Antibody Fv variants against an Enterobacter cloacae complex response regulator

The site on this response regulator transcription factor poses a mixed chemical problem. A binder has to accommodate positively charged arginines, cover hydrophobic side chains on the helices, and find hydrogen-bond partners for a short loop between them. All structures and outcomes here were computed, and none was measured in a lab.

Target sequence: AQIREILISESAWEEMTCLFAPSLIEATNNFLEQQRIFELCKSYHALTRREKQIFKLAINGLQNKQIASELGISEITVKVHRRRVMDKMQVRTLADLVHAAGTLQIGKSHCPPRKNY

Starting Fv: VH: DVQLQESGPSLVKPSQTLSLTCSVTGDSITRNSWSWIRKFPGNRLEYMGYVSSSGYADYNPSLKSRISITRDTSKNQYYLDLNSVTTEDTATYYCANNTGDYWGQGTLVTVSA VL: DIVLTQSPATLSVTPGNSVSLSCRASQSIDNLLHWYQQKSHESPRLLIKAASELESGIPSRFSGSGSGTDFTLSINSVETEDFGMYFCQQILDDIRTFGGGTKLEIK

Predicted structure:
């Protein structure tokens, strides 16, 4: 627990030069993270209205039967929509889908609403 | 066994509200999703909308804001209200569970002056 | 909207022969298609769920196949009780749509 704080606190003087070098690496990582967030946001906006509903319920831990009951549709319909969500978001597991959702929420810019044209 | 029966007027004047009741026996309406479907002259079927077991409702966009589907769980009934009807709303109206394995007998509603 | 196109509009058949009815979707609906039968003065009757699953109580001479956009209802050895209208229904959308129907009539 205390070791993580060593990276920040006590070695501040010894890492002053290292902070300059890591800050160039940090700027590069921020650009790559912004590109990743953009691609995830693009994928999210490619979801249909129903697929976005399924996405939101699934990442909150609802099972297919519970989603079907909440939305008033059949469980087989939920399974198809869920599969389409996974395909469009380019993930294979619920865990990966939850990670994608966290990235969309944790990034510096939330995924903005789709622009009206 | 589950049984559904439609009831309501067989004649409605243009611009009025068409109100139908579906009475359900053999199951609680809180255990299923329930829909309204209509069959126009010429054998075209149109799915109008549904109400879910939790009370969520969704409607055919072609009916826009003039449709409402509601329920009364104490009477085990659900309802169709279709506002501002025209002669184009003349059809046989069916209630059904949303899985489609139980249907009412259908009720013909004519919209004319 | 997902449009379902059924063909032919009318199919005349002698009892004992086999027939196939077509339903084509305007976009992929995976296997999310139901088939209904409706005889004169009766309510629709669910025959096939999810493209190929025979509903309980439906005779085994009925079968369904297809996925994506092209679907088929087959009736082996048509019986006189089978004449009537047949409708496909997509269940991908929360607001479902029906095909225009195929009338199966005696030749």
């Amino acid at each position: 627990a205390q070791i993580r704080e060593i990276l920040i606190s006590e070695s501040a003087w010894e890492e002053m030069t290292c902070l300059f070098a890591p800050s160039l690496i940090e700027a590069t990582n921020n650009f790559l993270e912004q590109q990743r967030i953009f691609e995830l946001c693009k994928s999210y906006h490619a979801l249909t209205r129903r697929e976005k509903q399924i996405f939101k319920l699934a990442i909150n831990g609802l099972q297919n039967k519970q989603i079907a009951s909440e939305l008033g549709i059949s469980e087989i319909t939920v399974k198809v929509h869920r599969r389409r969500v996974m395909d469009k978001m380019q993930v294979r597991t619920l865990a990966d889908l939850v990670h994608a959702a966290g990235t969309l929420q944790i990034g510096k810019s939330h995924c903005p609403p789709r622009k009206n044209y | 066994d589950v049984q559904l029966q439609e009831s309501g007027p067989s004649l409605v004047k243009p611009s009025q509200t068409l109100s139908l009741t579906c009475s359900v026996t053999g199951d609680s309406i809180t255990r299923n999703s329930w829909s309204w479907i209509r069959k126009f002259p010429g054998n075209r079927l149109e799915y109008m909308g549904y109400v879910s077991s939790s009370g969520y409702a969704d409607y055919n966009p072609s009916l826009k804001s003039r449709i409402s589907i509601t329920r009364d769980t104490s009477k085990n009934q659900y309802y169709l209200d279709l506002n501002s009807v025209t002669t184009e709303d003349t059809a046989t109206y069916y209630c059904a569970n949303n899985t489609g394995d139980y249907w009412g007998q259908g009720t013909l509603v004519t919209v004319s002056a | 909207d997902i449009v379902l196109t059924q063909s032919p509009a009318t199919l005349s058949v002698t009892p004992g022969n086999s027939v196939s009815l077509s339903c084509r979707a305007s976009q992929s609906i995976d296997n999310l298609l139901h088939w209904y039968q409706q005889k004169s003065h009766e309510s629709p009757r669910l025959l096939i769920k999810a493209a190929s699953e025979l509903e309980s109580g439906i005779p085994s001479r009925f079968s369904g196949s297809g996925s994506g956009t092209d679907f088929t209802l087959s009736i082996n050895s048509v019986e006189t009780e089978d004449f009537g209208m047949y409708f496909c229904q997509q269940i991908l959308d929360d607001i479902r749509t029906f095909g225009g129907g195929t009338k199966l009539e005696i030749k």

Numbering is sequential along each chain. At the start, heavy-chain Asp58 and light-chain Asp94 paired with target Arg49 and Arg50, and light-chain Asp30 with Arg83 and Arg84. The heavy chain met the target around its Gly72 loop, while the light chain covered the helix from Ile76 to Arg84.

1. The variant with heavy-chain Ser52→Phe, Ser54→Gly and Asp58→Ile was predicted to underperform the starting design. In CDR-H2, both serines had lain lightly against the target near Glu70, and Asp58 had formed salt bridges with Arg49 and Arg50. The variant could not be placed reliably. Losing the charge pairing was a plausible cause, but the changes were not separated.

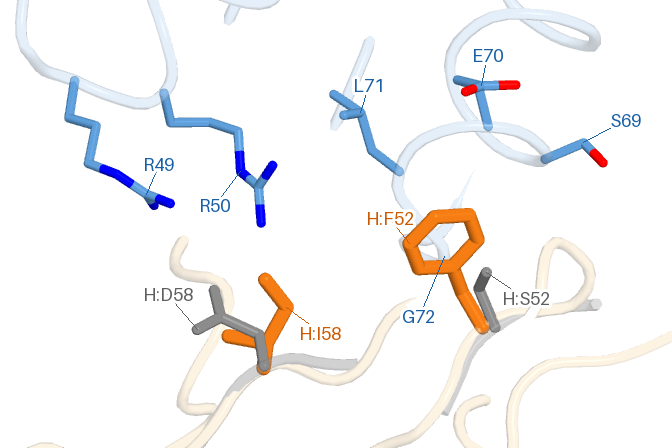
Heavy-chain Ser52→Phe and Asp58→Ile near target Arg49, Arg50 and Ser69 to Gly72, with old side chains gray, new ones orange and target residues blue. Each close-up shows one of several predicted models, with close polar atoms joined by dashes; the text follows the consensus of the predictions, so the two can differ.

2. Heavy-chain Asp58→Glu and Thr99→Asn with light-chain Asn31→Tyr appeared in the model to enhance binding greatly, and all were carried forward. In CDR-L1, Asn31 had only grazed target Val80, whereas the tyrosine ring lay against hydrophobic Ile76 and Val80. Asn99 in CDR-H3 came just within reach of target Ser74, and Glu58 lacked the aspartate's salt bridges. The pose shifted, letting heavy-chain Ser52 and Ser53 hydrogen-bond to target Glu70. No single change could be credited.

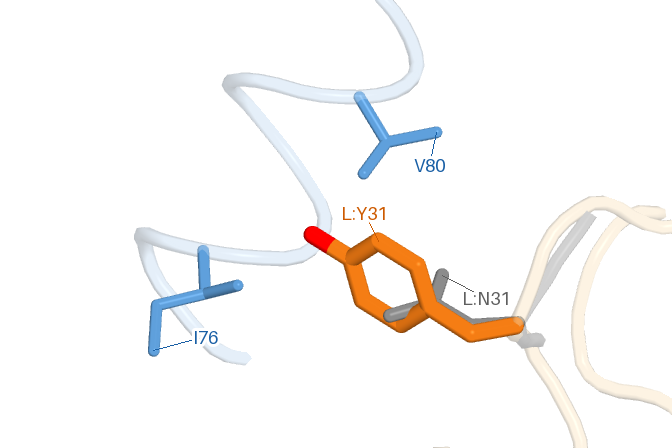
Light-chain Asn31→Tyr beside target Ile76 and Val80.

3. In silico, the heavy-chain Ser33→Asn variant's affinity declined relative to the running best. This CDR-H1 serine had just brushed target Gly72. Asparagine pressed against it, the pose moved, and heavy-chain Ser52 and Ser53 lost their bonds to Glu70, although other contacts formed. Space beside the target loop was probably limited.

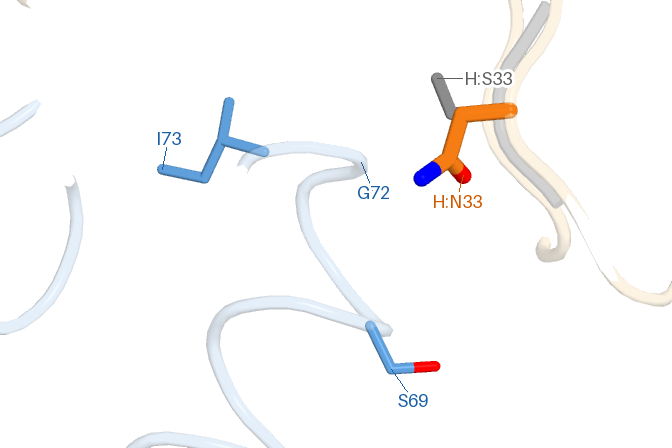
Heavy-chain Ser33→Asn near target Ser69, Gly72 and Ile73.

4. The binder bearing heavy-chain Gly55→Phe and light-chain Glu53→Ile and Leu92→Ile was expected to engage the target less tightly than the running best. Phe55 in CDR-H2 made a new contact with target Arg4, while Ile53 in CDR-L2 lost a faint one with Ile76. In CDR-L3, Ile92 packed and hydrogen-bonded at His81, which leucine had only skimmed. The pose shifted and the bonds to Glu70 rearranged, leaving the responsible change unclear.

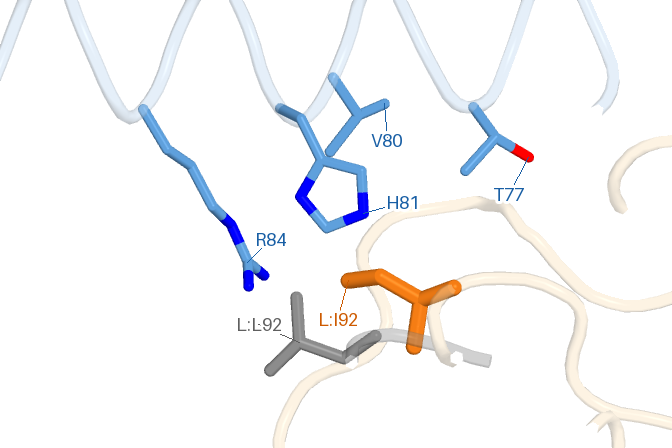
Light-chain Leu92→Ile near target Thr77, Val80, His81 and Arg84.

5. The heavy-chain Tyr50→Phe variant was computed to bind about as strongly as the running best, which stayed in place. This CDR-H2 tyrosine had no lasting target contact in the current pose, and phenylalanine rested on target Leu71 and Gly72. The hydroxyl seemed dispensable in this background.

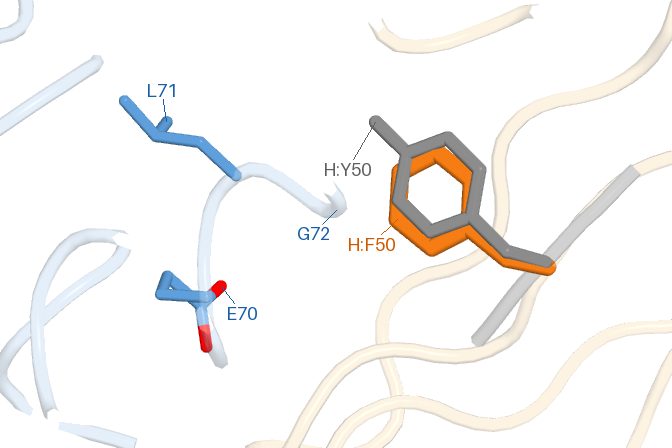
Heavy-chain Tyr50→Phe beside target Glu70, Leu71 and Gly72.

6. In the light-chain Arg96→Tyr variant, the modelled interaction was roughly preserved, and the change was not adopted. The CDR-L3 arginine had lightly touched target Gly72 and Ile73, and tyrosine did little more at Ile73 and Ser74. A shift in pose traded heavy-chain bonds to Glu70 for bonds to Gly72 and Arg50, apparently an even exchange.

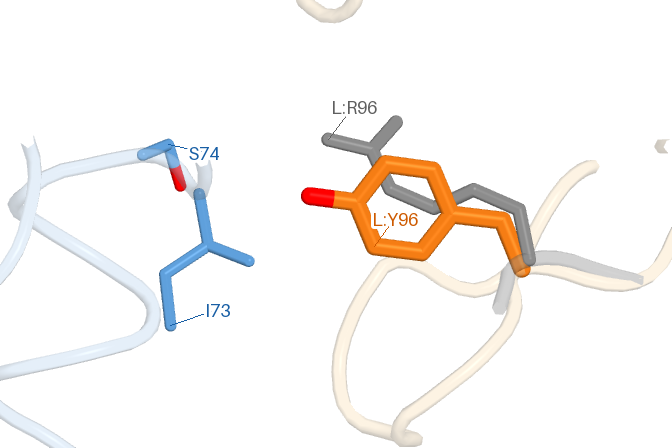
Light-chain Arg96→Tyr near target Ile73 and Ser74.

7. Heavy-chain Ser33→Met was predicted to underperform the running best by a wide margin. Serine had sat at the edge of target Gly72, and with methionine no dependable binding geometry emerged. Together with the asparagine result, this suggested that the position needed a small side chain.

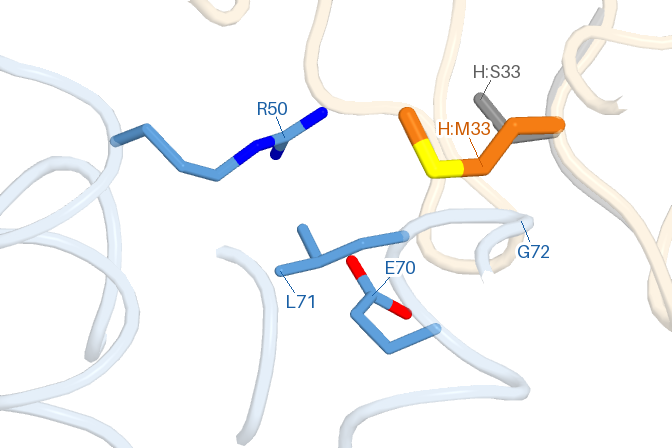
Heavy-chain Ser33→Met near target Arg50, Glu70, Leu71 and Gly72.

8. When modelled, heavy-chain Tyr50→Ala appeared to impair binding severely. Neither residue held a steady target contact. Heavy-chain Ser54 lost a bond to target Glu70, but Glu58 gained a salt bridge with Arg50, so the contacts did not explain the drop. Since phenylalanine was tolerated, the ring may have filled space or supported neighboring side chains.

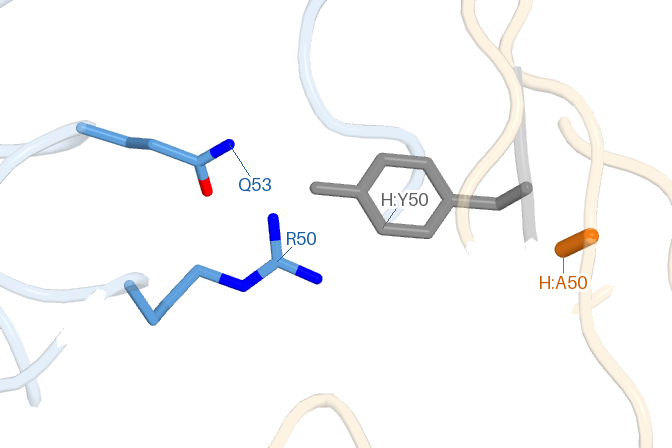
Heavy-chain Tyr50→Ala with target Arg50 and Gln53.

9. The computed affinity of the light-chain Leu32→Tyr variant fell far below that of the running best. This CDR-L1 leucine had fitted against target Thr77 and Val80, and the variant could not be positioned with confidence. A larger, rigid ring probably did not fit so close to the helix.

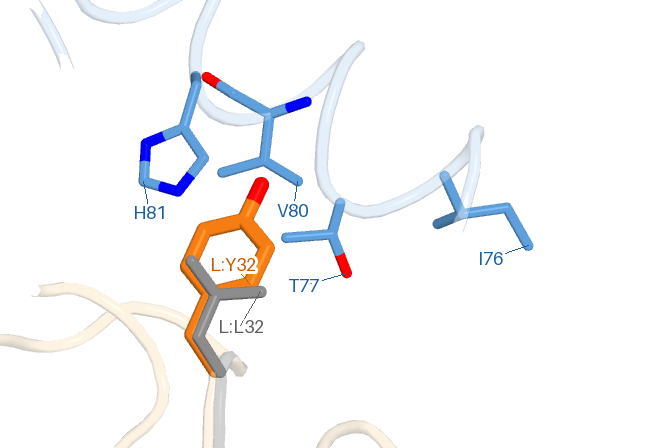
Light-chain Leu32→Tyr near target Ile76, Thr77, Val80 and His81.

10. The binder bearing heavy-chain Asp101→Pro was predicted to engage the target more tightly and became the running best. Neither residue at this CDR-H3 position made steady target contact. The pose shifted: heavy-chain Ser33 bonded to the target Gly72 backbone and Tyr50 to Arg50, while Ser52 and Ser53 released their earlier hold on Glu70. That exchange had occurred before without benefit, so proline may have acted indirectly by restricting the shape of CDR-H3.

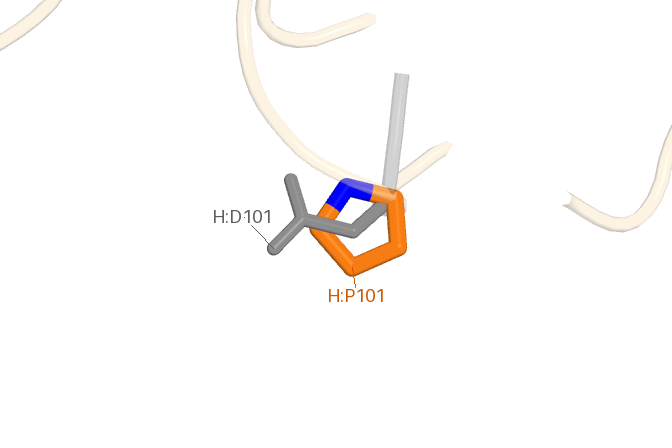
Heavy-chain Asp101→Pro, with no target residue close enough to be drawn.

11. The light-chain Tyr31→Thr variant was expected to bind about as strongly as the running best and was set aside. Tyrosine had covered target Ile76 and Val80, whereas threonine merely brushed Ile76. Heavy-chain Tyr56 gained a hydrogen bond to target Arg49, perhaps offsetting the lost packing. The ring at position 31 seemed optional here.

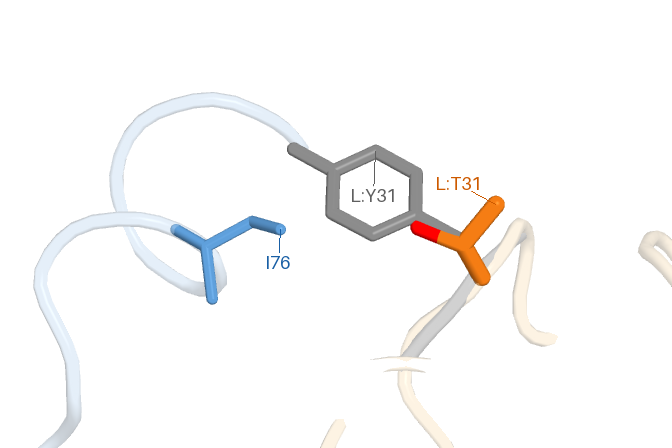
Light-chain Tyr31→Thr beside target Ile76.

12. With heavy-chain Tyr56→Phe, the predicted interaction was essentially preserved, and tyrosine stayed. Removing the hydroxyl from this CDR-H2 residue cost a hydrogen bond to target Gln53, but the ring remained on Leu71. That bond apparently contributed little.

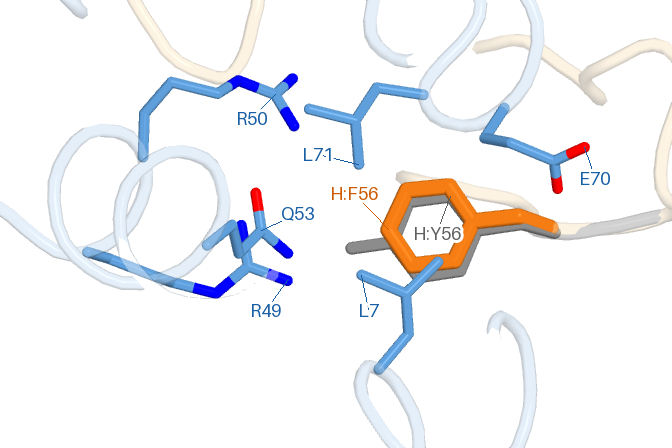
Heavy-chain Tyr56→Phe near target Arg49, Arg50, Gln53 and Leu71.

13. Light-chain Leu92→Asn was computed to underperform the running best. Leucine had packed against target His81 and Arg84. Asparagine kept the backbone bond to His81 and added a hydrogen bond to Arg84, but the packing disappeared, as did light-chain Ser28's bond to Arg84. An added polar contact seemed a poor replacement for nonpolar cover.

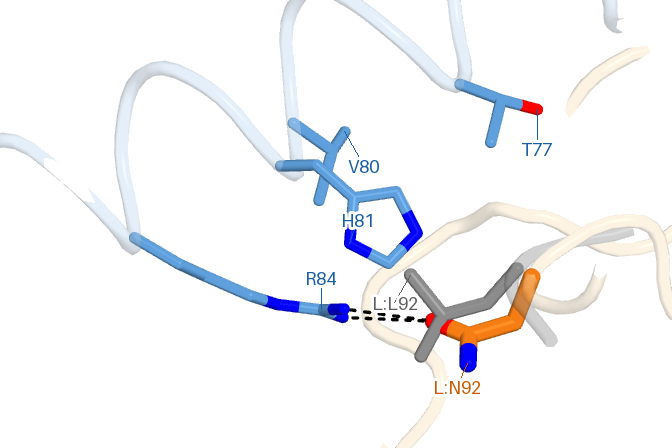
Light-chain Leu92→Asn near target Thr77, Val80, His81 and Arg84.

14. In the model, heavy-chain Ser53→Arg appeared to leave binding about unchanged, so serine was retained. This CDR-H2 serine had hydrogen-bonded to the side chain and backbone of target Ser69. Arginine kept the side-chain bond and also lay against Ser69, suggesting room for a long polar residue.

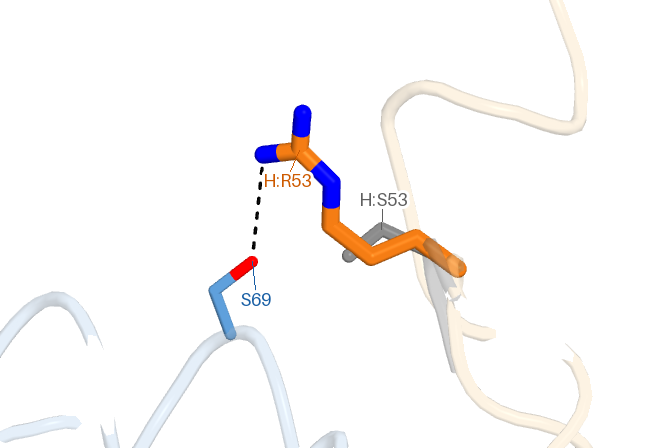
Heavy-chain Ser53→Arg beside target Ser69.

15. In silico, the heavy-chain Ser53→Leu variant's affinity declined relative to the running best. Leucine could not reproduce serine's hydrogen bonds and scarcely reached target Ser69. Given that arginine was tolerated, the likely problem was lost polarity rather than size.

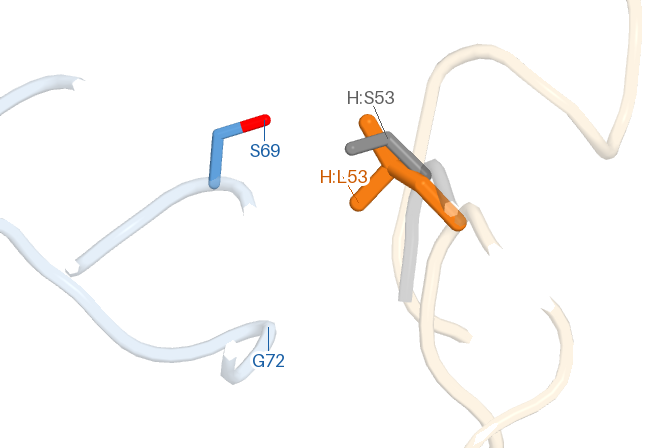
Heavy-chain Ser53→Leu near target Ser69 and Gly72.

16. The binder bearing light-chain Ser28→Arg was predicted to hold the target about as tightly as the running best and did not replace it. Both residues at this CDR-L1 position bonded to target Arg84 through their backbone, which probably explained why the side chain mattered little.

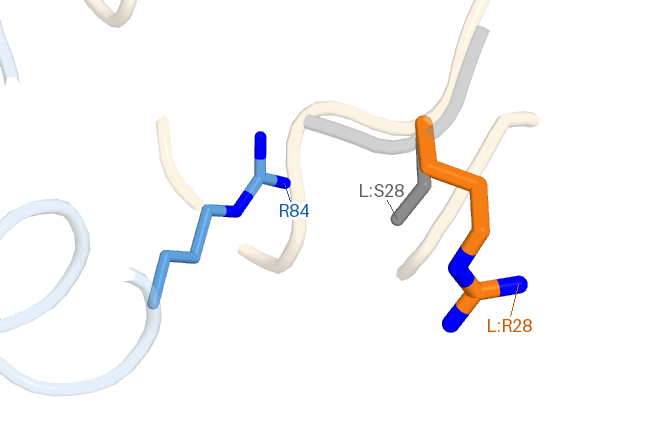
Light-chain Ser28→Arg beside target Arg84.

17. The light-chain Ile29→Leu variant was computed to bind less strongly than the running best. Both isomers made only glancing contact with target Arg84. Farther away, heavy-chain Ser33 lost its hold on target Gly72 and Tyr50 its bond to Arg50, while contacts with Glu70 formed. Altered branching may have disturbed CDR-L1, though the local contacts offered no explanation.

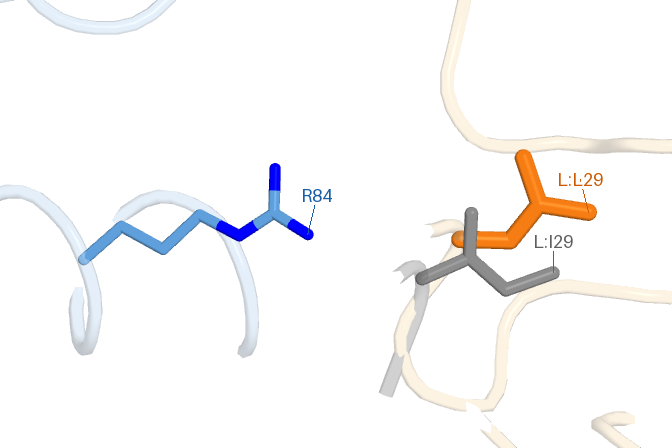
Light-chain Ile29→Leu beside target Arg84.

18. In the light-chain Arg96→Tyr variant, now built on the Pro101 background, the predicted interaction was strengthened, and the change was kept. Arginine had barely reached target Ser74, whereas tyrosine packed on Ile73 and hydrogen-bonded to the Ser74 backbone. Heavy-chain Tyr56 and light-chain Asp94 also gained hydrogen bonds to target Arg49 and Arg50, respectively. The same change had been neutral in variant 6, so its value seemed to depend on the setting that proline provided.

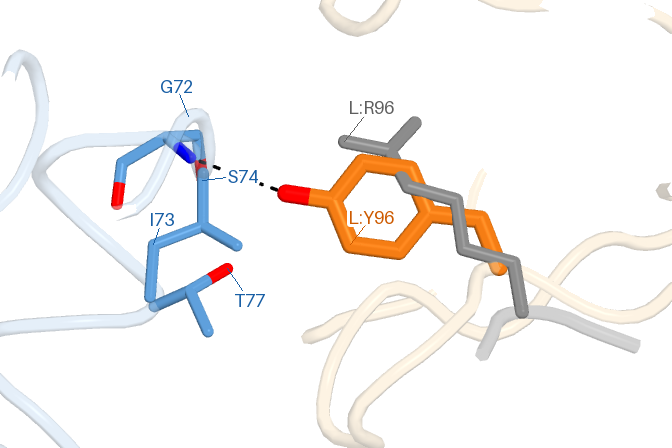
Light-chain Arg96→Tyr near target Gly72, Ile73, Ser74 and Thr77.

Variant 18 was the best overall, with a confidently modelled interface and much stronger predicted binding than the starting design. It carried heavy-chain Asp58→Glu, Thr99→Asn and Asp101→Pro, and light-chain Asn31→Tyr and Arg96→Tyr.

Final Fv: VH: DVQLQESGPSLVKPSQTLSLTCSVTGDSITRNSWSWIRKFPGNRLEYMGYVSSSGYAEYNPSLKSRISITRDTSKNQYYLDLNSVTTEDTATYYCANNNGPYWGQGTLVTVSA VL: DIVLTQSPATLSVTPGNSVSLSCRASQSIDYLLHWYQQKSHESPRLLIKAASELESGIPSRFSGSGSGTDFTLSINSVETEDFGMYFCQQILDDIYTFGGGTKLEIK

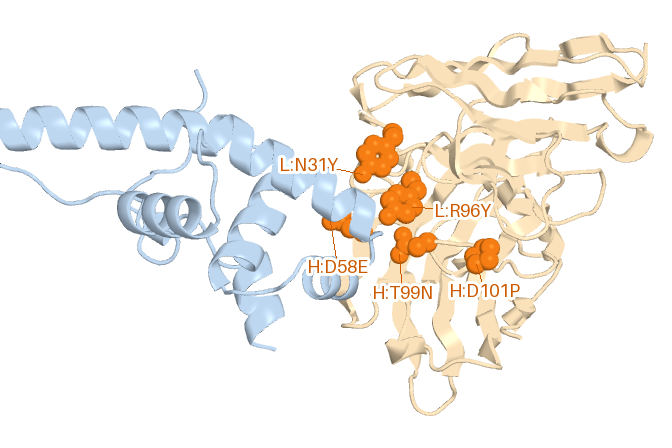
The whole final complex, with the target pale blue, the binder pale orange and side chains that differ from the start shown as orange spheres.

Around the target loop, the predictions favored a small heavy-chain residue 33, an aromatic ring at 50 and a hydrogen-bonding side chain at 53. Phenylalanine served as well as tyrosine at heavy-chain 50 and 56, both of which finally rested on target Leu71. Heavy-chain Asn98 and Asn99 and light-chain Tyr96 bonded to the loop's backbone, with Tyr96 favored only alongside heavy-chain Pro101.

On the target helix from Ile76 to Arg84, the predictions favored leucine at light-chain 32 and 92, and isoleucine at 29, while 28 and 31 were more permissive. Acidic residues faced the arginines in the final model, although none was tested alone: heavy-chain Glu58 and light-chain Asp94 met target Arg49 and Arg50, and light-chain Asp30 met Arg83 and Arg84. The predictions argued against added bulk at heavy-chain 33 or light-chain 32, removing the ring at heavy-chain 50, a hydrophobic residue at heavy-chain 53, and a polar one at light-chain 92.